Designing a minibinder for a Rotaria CAP-Gly domain-containing protein

The surface this binder covers takes in a proline-containing loop near the start of the target chain, a glycine-rich turn with its flanking strands, and a short helix and strand near the chain's end. The target is a CAP-Gly domain-containing protein from Rotaria, possibly just one domain of it. The binder is a helical miniprotein of 75 residues that faces it with its second and third helices.

Target sequence: MMGRHRRPSVETTSPRRPYAPSSISDIRLNDMVKFSRPGGKISKGIVKYIGTLPGKSDQYLGLELEDEESKHDGIYQGQRLFQCKANKGVFVGFSKVIMAWSGK

Starting binder: QSARQRALLRLFRRLIRRLRRRYSGSAAREAIRALAREILRGVRRALRRAGEPEGSALEEVDRLFEQAVEEVASE

Folding the sequences together gives this model.
Amino acid sequence: MMGRHRRPSVETTSPRRPYAPSSISDIRLNDMVKFSRPGGKISKGIVKYIGTLPGKSDQYLGLELEDEESKHDGIYQGQRLFQCKANKGVFVGFSKVIMAWSGK
Amino acid sequence: QSARQRALLRLFRRLIRRLRRRYSGSAAREAIRALAREILRGVRRALRRAGEPEGSALEEVDRLFEQAVEEVASE
């Protein structure tokens, strides 16, 4: 415990830079996204997947939720599309996205 | 500073009330979210056109809009 040196390398996070995406193509992996859930509840999640879902032609975001739970975990119709904590994954279309924050 | 924030808050509350009079239930909530997106996109475009940094202004507008949503919902 004596090894306190000049290297406190705990990176304090700068706030992510906010932006307003115009389409799903503006969004990058590791961005944080604010979106509406069914019923209008607002949630935030980290983008872990951007792509189509099996059987659908539109692109979706796979998000890992920060402070909430879901009934999903990054699997869609038996296919794992991204890794996340259990009960923290959701898939959302761009029409529900309100705002985003850049990961870098 | 404070005057601009109060003016924005008054404007946002007025817009949200209009939507809640025109729409109900989930339709109203969806309209309010669409309004939020359009406002933030407009602010982004204006800041980029002016060559100004976006981040703090976007965050301020987002915060004020959500405050307006909460205030109108509690009326």
């Amino acid at each position: 415990m004596m090894g306190r040196h000049r290297r406190p390398s705990v990176e304090t996070t700068s706030p992510r830079r906010p932006y307003a995406p115009s389409s799903i193509s503006d969004i990058r992996l590791n961005d944080m996204v604010k979106f509406s859930r069914p019923g209008g509840k607002i949630s935030k999640g980290i983008v872990k997947y951007i792509g189509t879902l099996p059987g659908k032609s539109d692109q979706y975001l796979g998000l890992e939720l920060e402070d909430e739970e879901s009934k999903h975990d990054g699997i869609y119709q038996g296919q794992r599309l991204f890794q996340c904590k259990a009960n923290k994954g959701v898939f959302v279309g761009f029409s529900k996205v309100i705002m985003a924050w850049s990961g870098k | 500073q404070s005057a601009r924030q109060r003016a924005l808050l008054r404007l946002f509350r007025r817009l949200i009330r209009r939507l809640r009079r025109r729409y109900s239930g989930s339709a109203a909530r969806e309209a309010i979210r669409a309004l939020a997106r359009e406002i933030l996109r407009g602010v982004r475009r204006a800041l980029r056109r002016a060559g100004e940094p976006e981040g703090s202004a976007l965050e301020e507008v987002d915060r004020l809009f959500e405050q307006a949503v909460e205030e109108v919902a509690s009326e």

Nothing here is measured in a lab: the structures are computed, and each effect is judged by a prediction model's score for the interface. Every round makes its substitutions in the binder, starting from the best design so far, and is compared with that design.

What happens with L40Q, in the binder's second helix?

Prediction: L40Q is predicted to diminish binding. The leucine rests against the target's M99, and with glutamine the model cannot place the binder reliably. A polar amide is probably a poor partner for the greasy methionine side chain. L40 stays.

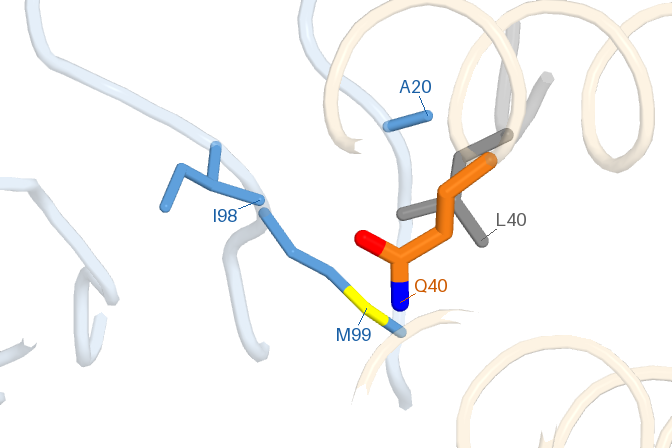
L40Q beside target residues A20, I98 and M99, with the old side chain in gray, the new one in orange and the target's residues in blue. Dashes in these pictures mark polar contacts in a single prediction; only those that persist from model to model count as bonds in the text.

How does E66L, in the third helix, fare?

Prediction: It is inferior by the score. The glutamate forms a salt bridge, a pairing of opposite charges, with the target's K34. Leucine has no charge to offer the lysine, which may be why the variant's position on the target becomes uncertain. The substitution is dropped.

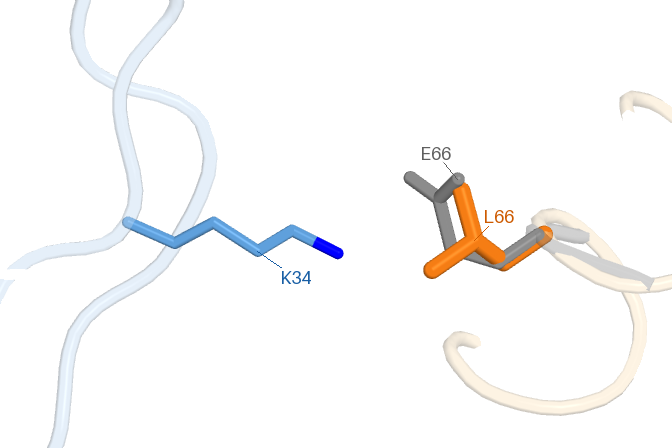
E66L next to the target's K34.

What does E59N do, earlier in the same helix?

Prediction: This substitution is predicted to be harmful. The glutamate lies against the target's P18 and makes a hydrogen bond to its W101, whereas the variant has no dependable binding mode. Asparagine can also form hydrogen bonds, but it is shorter and uncharged, and may not reach the tryptophan. E59 remains.

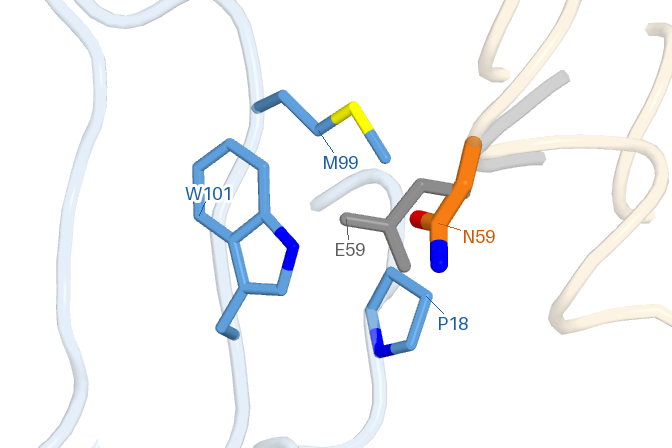
E59N with target residues P18, M99 and W101.

What is the effect of R29G, near the start of the second helix?

Prediction: R29G is expected to diminish binding. The arginine leans on the target's G39 and makes a hydrogen bond to its backbone. With glycine, the model is unsure where the binder sits. Glycine leaves no side chain to cover the target's turn and also tends to loosen helices, so either could be responsible. R29 is retained.

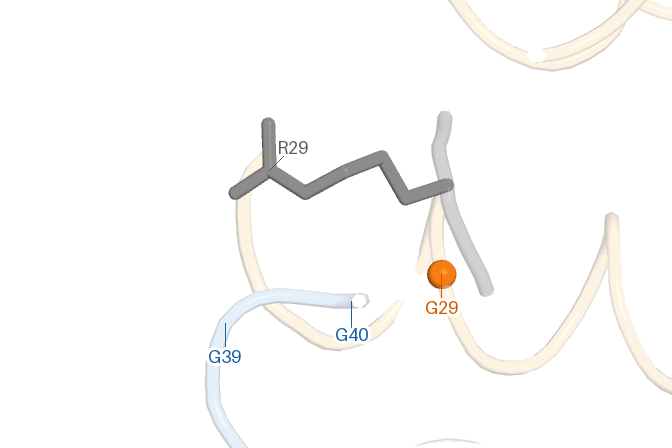
R29G by the target's G39 and G40.

How does L47A, late in the second helix, compare?

Prediction: L47A is predicted to boost binding. Neither leucine nor alanine here keeps in touch with the target, but contacts change elsewhere. The binder's R37 gains a hydrogen bond to the backbone of target V97, its L40 meets target I98, and its D62 meets target W101. Meanwhile, binder R29 and R37 stop pressing against target G39 and V97, respectively, and binder E30 loses its salt bridge to target K96. The smaller side chain may let the helices settle differently, though the contacts give no direct explanation. The variant becomes the best design so far.

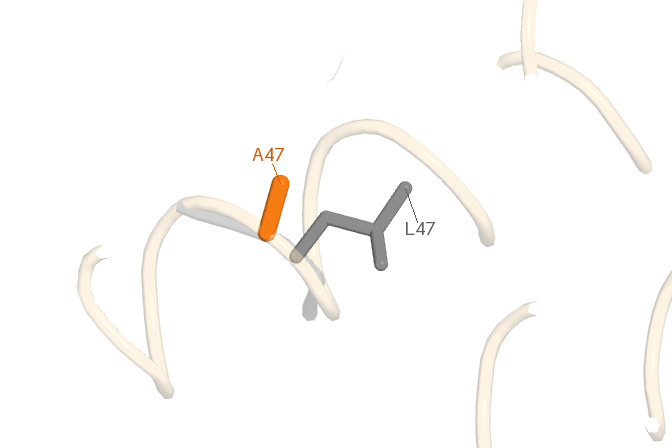
L47A, with no target residue near enough to be drawn.

What comes of putting an aromatic ring into the second helix with L40F?

Prediction: The result is inferior by the score. The leucine now sits against both I98 and M99 of the target, and the phenylalanine variant cannot be docked with confidence. Since glutamine also scores below leucine, the site seems to need both a nonpolar side chain and a particular shape, which a rigid ring may not match. L40 is kept.

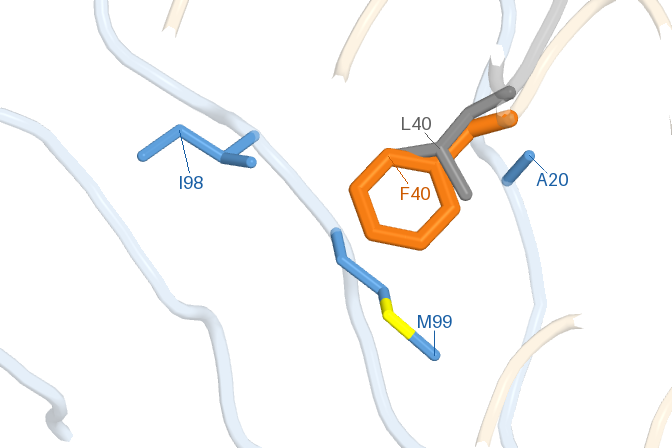
L40F among target residues A20, I98 and M99.

What about S26G, at the beginning of the second helix?

Prediction: S26G is predicted to be harmless, with no real gain either. The serine only grazes the target's G39, and glycine makes no lasting contact, so there appears to be little to lose. The design keeps its serine.

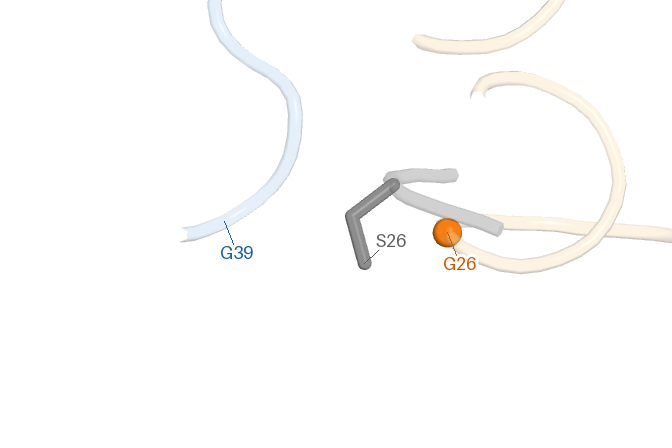
S26G near the target's G39.

How does the third helix respond to L58R?

Prediction: L58R is predicted to diminish binding sharply. The leucine nestles against P18 and Y19 in the target's early loop, and with arginine no reliable arrangement of the two proteins emerges. Proline and tyrosine rings suit a nonpolar neighbor, and a long, charged side chain is probably costly to bury against them. L58 stays.

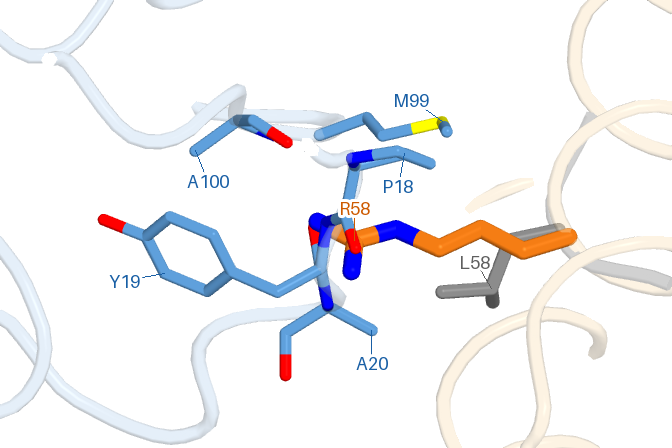
L58R with target residues P18, Y19, A20, M99 and A100.

What follows from shortening a side chain with E66D?

Prediction: E66D is predicted to be helpful. The glutamate both lies along the target's K34 and forms a salt bridge with it, while aspartate keeps only the salt bridge. Elsewhere, binder R33 loses a hydrogen bond to target S36. These contacts do not explain the gain, although a shorter side chain might give up less freedom on pairing. Set beside E66L, the result suggests that the negative charge is what counts here. D66 is carried forward.

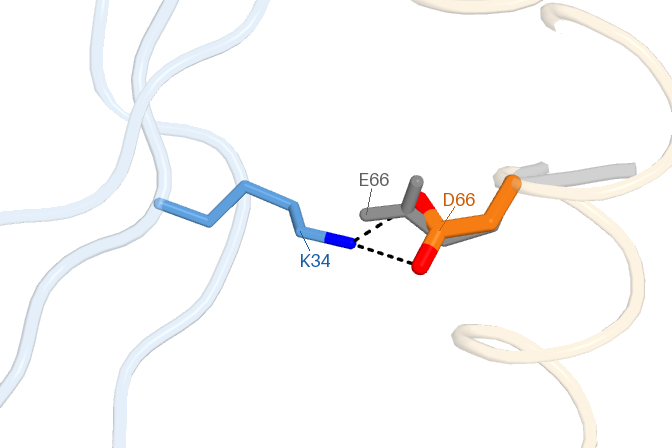
E66D facing the target's K34.

What happens when L40K+E59Y changes both interface helices at once?

Prediction: The pair is far inferior by the score. Beforehand, the binder's L40 touches target I98 and M99, and its E59 touches target P18. Afterward, the model finds no convincing placement. Lysine brings a charge to a nonpolar patch, and tyrosine replaces a flexible acid with a bulky ring. Either could do damage, and this round cannot separate them. Both are discarded.

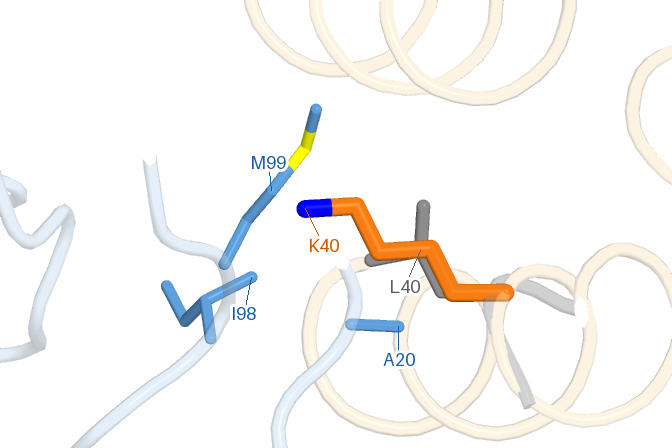
The L40K substitution of this pair, with target residues A20, I98 and M99.

How does D66Y turn out?

Prediction: D66Y is predicted to be very harmful. The aspartate's salt bridge to the target's K34 is no longer possible, and the modelled complex becomes unreliable. Both acids tried here support a predicted interface while leucine and tyrosine do not, which points to charge pairing as the requirement. D66 remains.

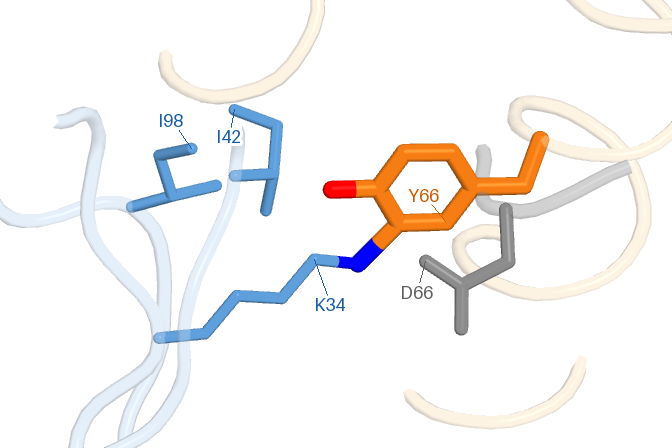
D66Y alongside target residues K34, I42 and I98.

What does A36Q do in the middle of the second helix?

Prediction: It is superior by the score. Alanine has no regular contact with the target, but glutamine reaches the target's I98, and the binder shifts its position. Binder R33 moves from target I98 to I42, binder R37 gains contact with I98, and binder L58 meets target A20. R37 also loses its hydrogen bond to the target's V97 backbone, and binder R44 its salt bridge to target D26. Glutamine may fill a gap, laying its carbon stem against the isoleucine, though the shift could matter as much. This is now the best design so far.

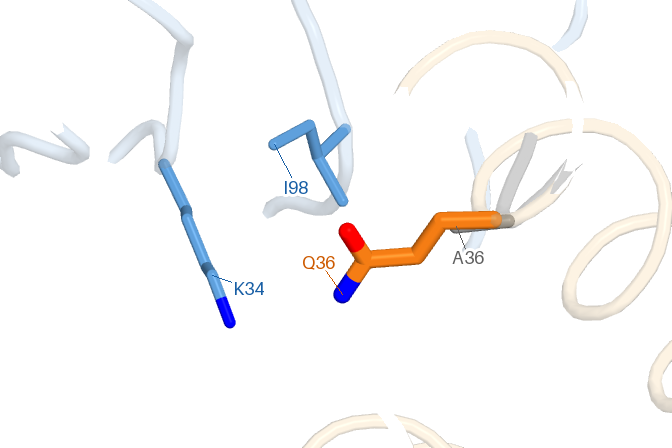
A36Q with the target's K34 and I98.

What is the effect of A46S, farther along that helix?

Prediction: The score is essentially unchanged. Neither side chain engages the target, so the added hydroxyl presumably has nothing at the interface to help or hinder. A46 stays.

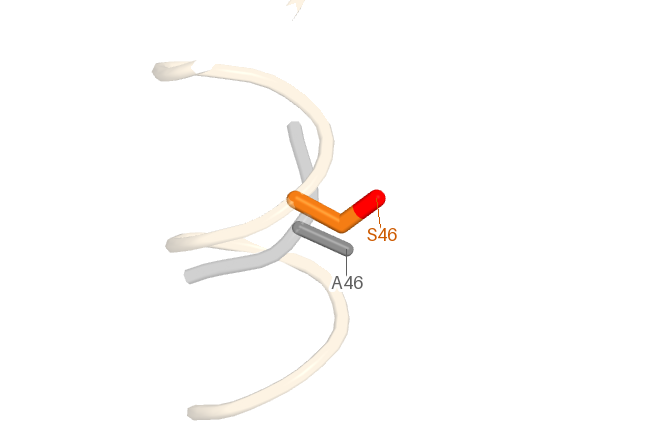
A46S, with no target residue within drawing range.

How does R29M+A34S, both in the second helix, fare?

Prediction: Together they are predicted to boost binding. Methionine gives up the arginine's hydrogen bond to the target's G39 backbone, but lies across both G39 and G40. Position 34 of the binder stays clear of the target as either alanine or serine, and binder R33 gains a hydrogen bond to the target's G40 backbone. Glycines leave their backbone exposed, so a long, flexible side chain can plausibly drape over them. That would fit the R29G result too, but neither substitution is tested alone and the credit belongs to the pair. Both are carried forward.

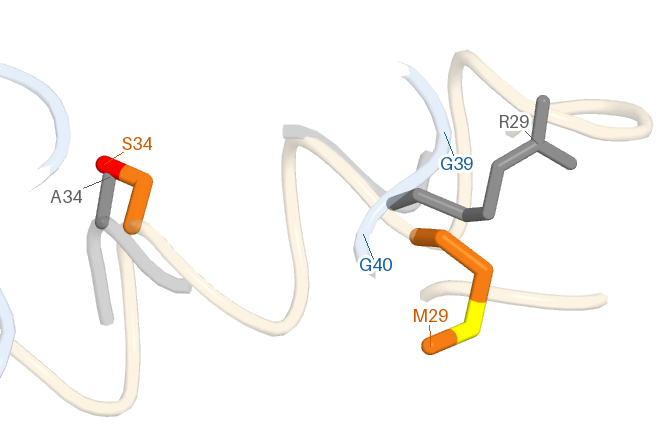
R29M+A34S, shown with the target's G39 and G40.

What comes of G42A, within the second helix?

Prediction: G42A is predicted to be neutral. Alanine generally stabilizes a helix better than glycine, but neither has a steady partner on the target here, and any benefit to the fold does not show in the score. It is not adopted.

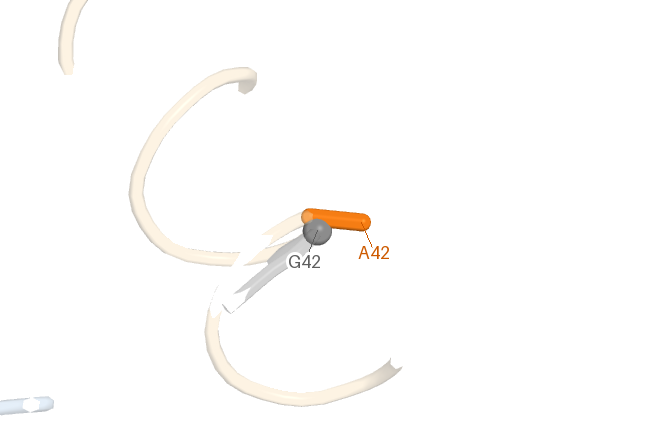
G42A, with no target residue close enough to appear.

What about S74A, near the binder's C-terminus?

Prediction: The two designs score about the same. This position is off the interface before and after, so removing the hydroxyl costs no contact with the target. S74 is retained.

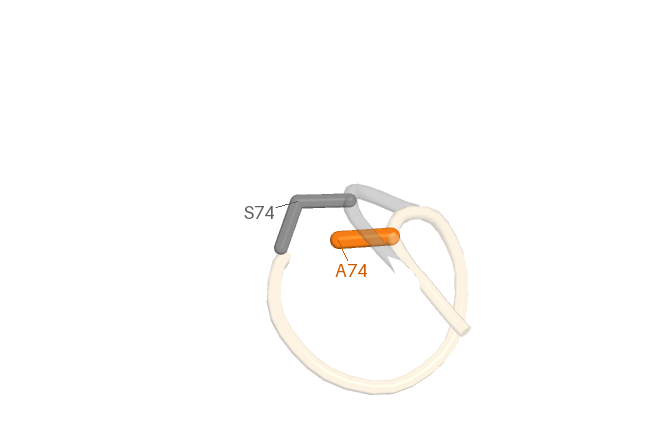
S74A, with no target residue near enough to show.

How does S56E, early in the third helix, compare?

Prediction: S56E is expected to leave binding much as it is. Neither serine nor glutamate settles against the target. The binder's R37 regains its hydrogen bond to the target's V97 backbone, but that brings no clear advantage, and the substitution is set aside.

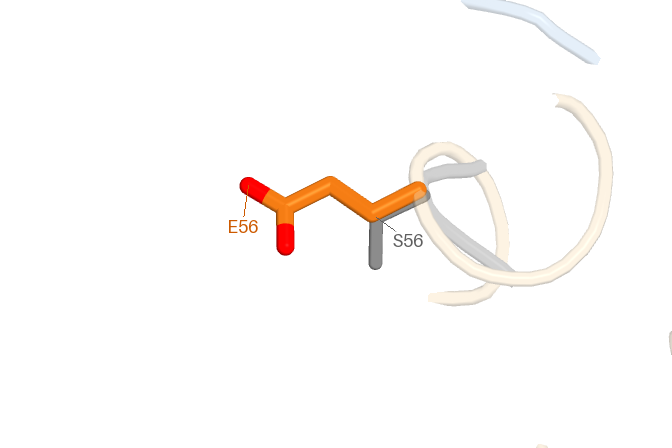
S56E, with no target residue in range to be drawn.

What does E54D do at the start of the third helix?

Prediction: It is predicted to be harmless but no improvement. Glutamate brushes the target's P18, Y19 and A20, while the shorter aspartate brushes only P18. Such glancing contacts seem to contribute little. E54 stays.

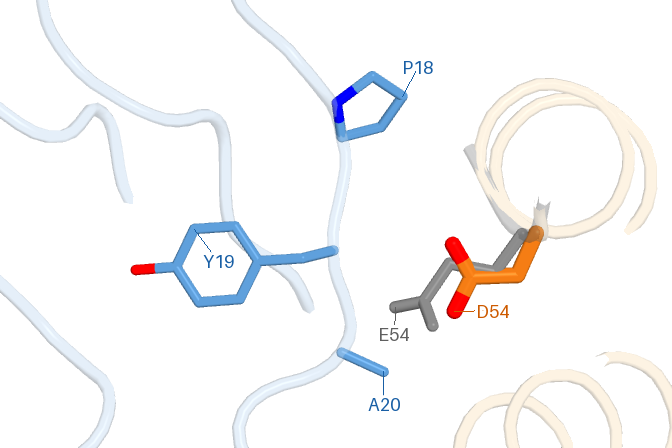
E54D near target residues P18, Y19 and A20.

What happens with L58S?

Prediction: L58S is predicted to diminish binding greatly. In this design the leucine sits against the target's Y19, A20 and M99, linking the early loop to the late strand. With serine, the model cannot settle on a position for the binder. A small polar residue and the large, charged arginine both score far below leucine, suggesting that the site needs nonpolar bulk. L58 is kept.

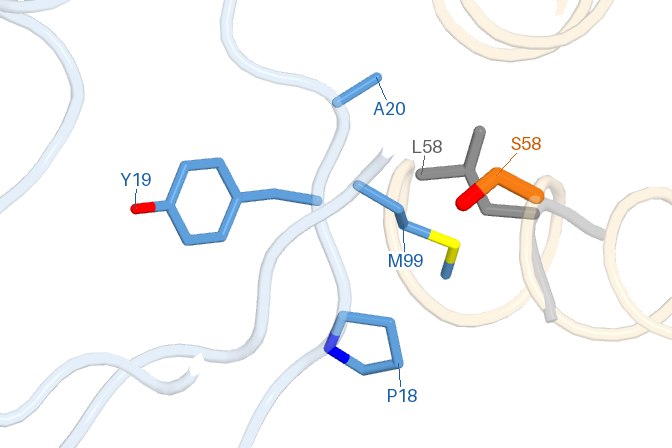
L58S among target residues P18, Y19, A20 and M99.

The best design overall carries R29M+A34S+A36Q+L47A+E66D. It is far superior to the starting binder by the score, and its interface is predicted with confidence.

Final binder: QSARQRALLRLFRRLIRRLRRRYSGSAAMEAIRSLQREILRGVRRAARRAGEPEGSALEEVDRLFDQAVEEVASE

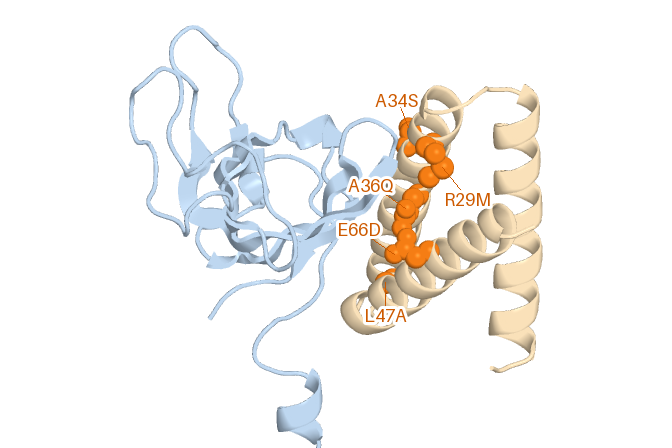
The whole final complex, with the target in pale blue, the binder in pale orange and the side chains that differ from the start as orange spheres.

What does this target want from a binder?

The predictions favor a nonpolar center, with binder L40 against target I98 and M99, and binder L58 against target Y19, A20 and M99. Beside it, they favor glutamine over alanine at binder position 36, reaching target I98, and glutamate at 59, which meets target P18, M99 and W101. The target's K34 calls for an acid at binder position 66, preferably aspartate, and also pairs with binder D62. A long side chain at binder position 29 suits the target's G39 and G40, with methionine favored in company with serine at 34. Away from the target, alanine is preferred to leucine at binder position 47.

The modelled interface also includes salt bridges from binder E30 to target K96 and from binder R44 to target D26, and hydrogen bonds from binder R33, R37 and R44 to the target backbone at G40, S95 and A20, respectively. These binder residues are never substituted, so their importance is untested.

The predictions argue against polar or charged replacements for the two central leucines, an aromatic ring at binder position 40, asparagine at 59, glycine at 29 and loss of the negative charge at 66. The substitutions tried at binder positions 26, 42, 46, 54, 56 and 74 make little predicted difference.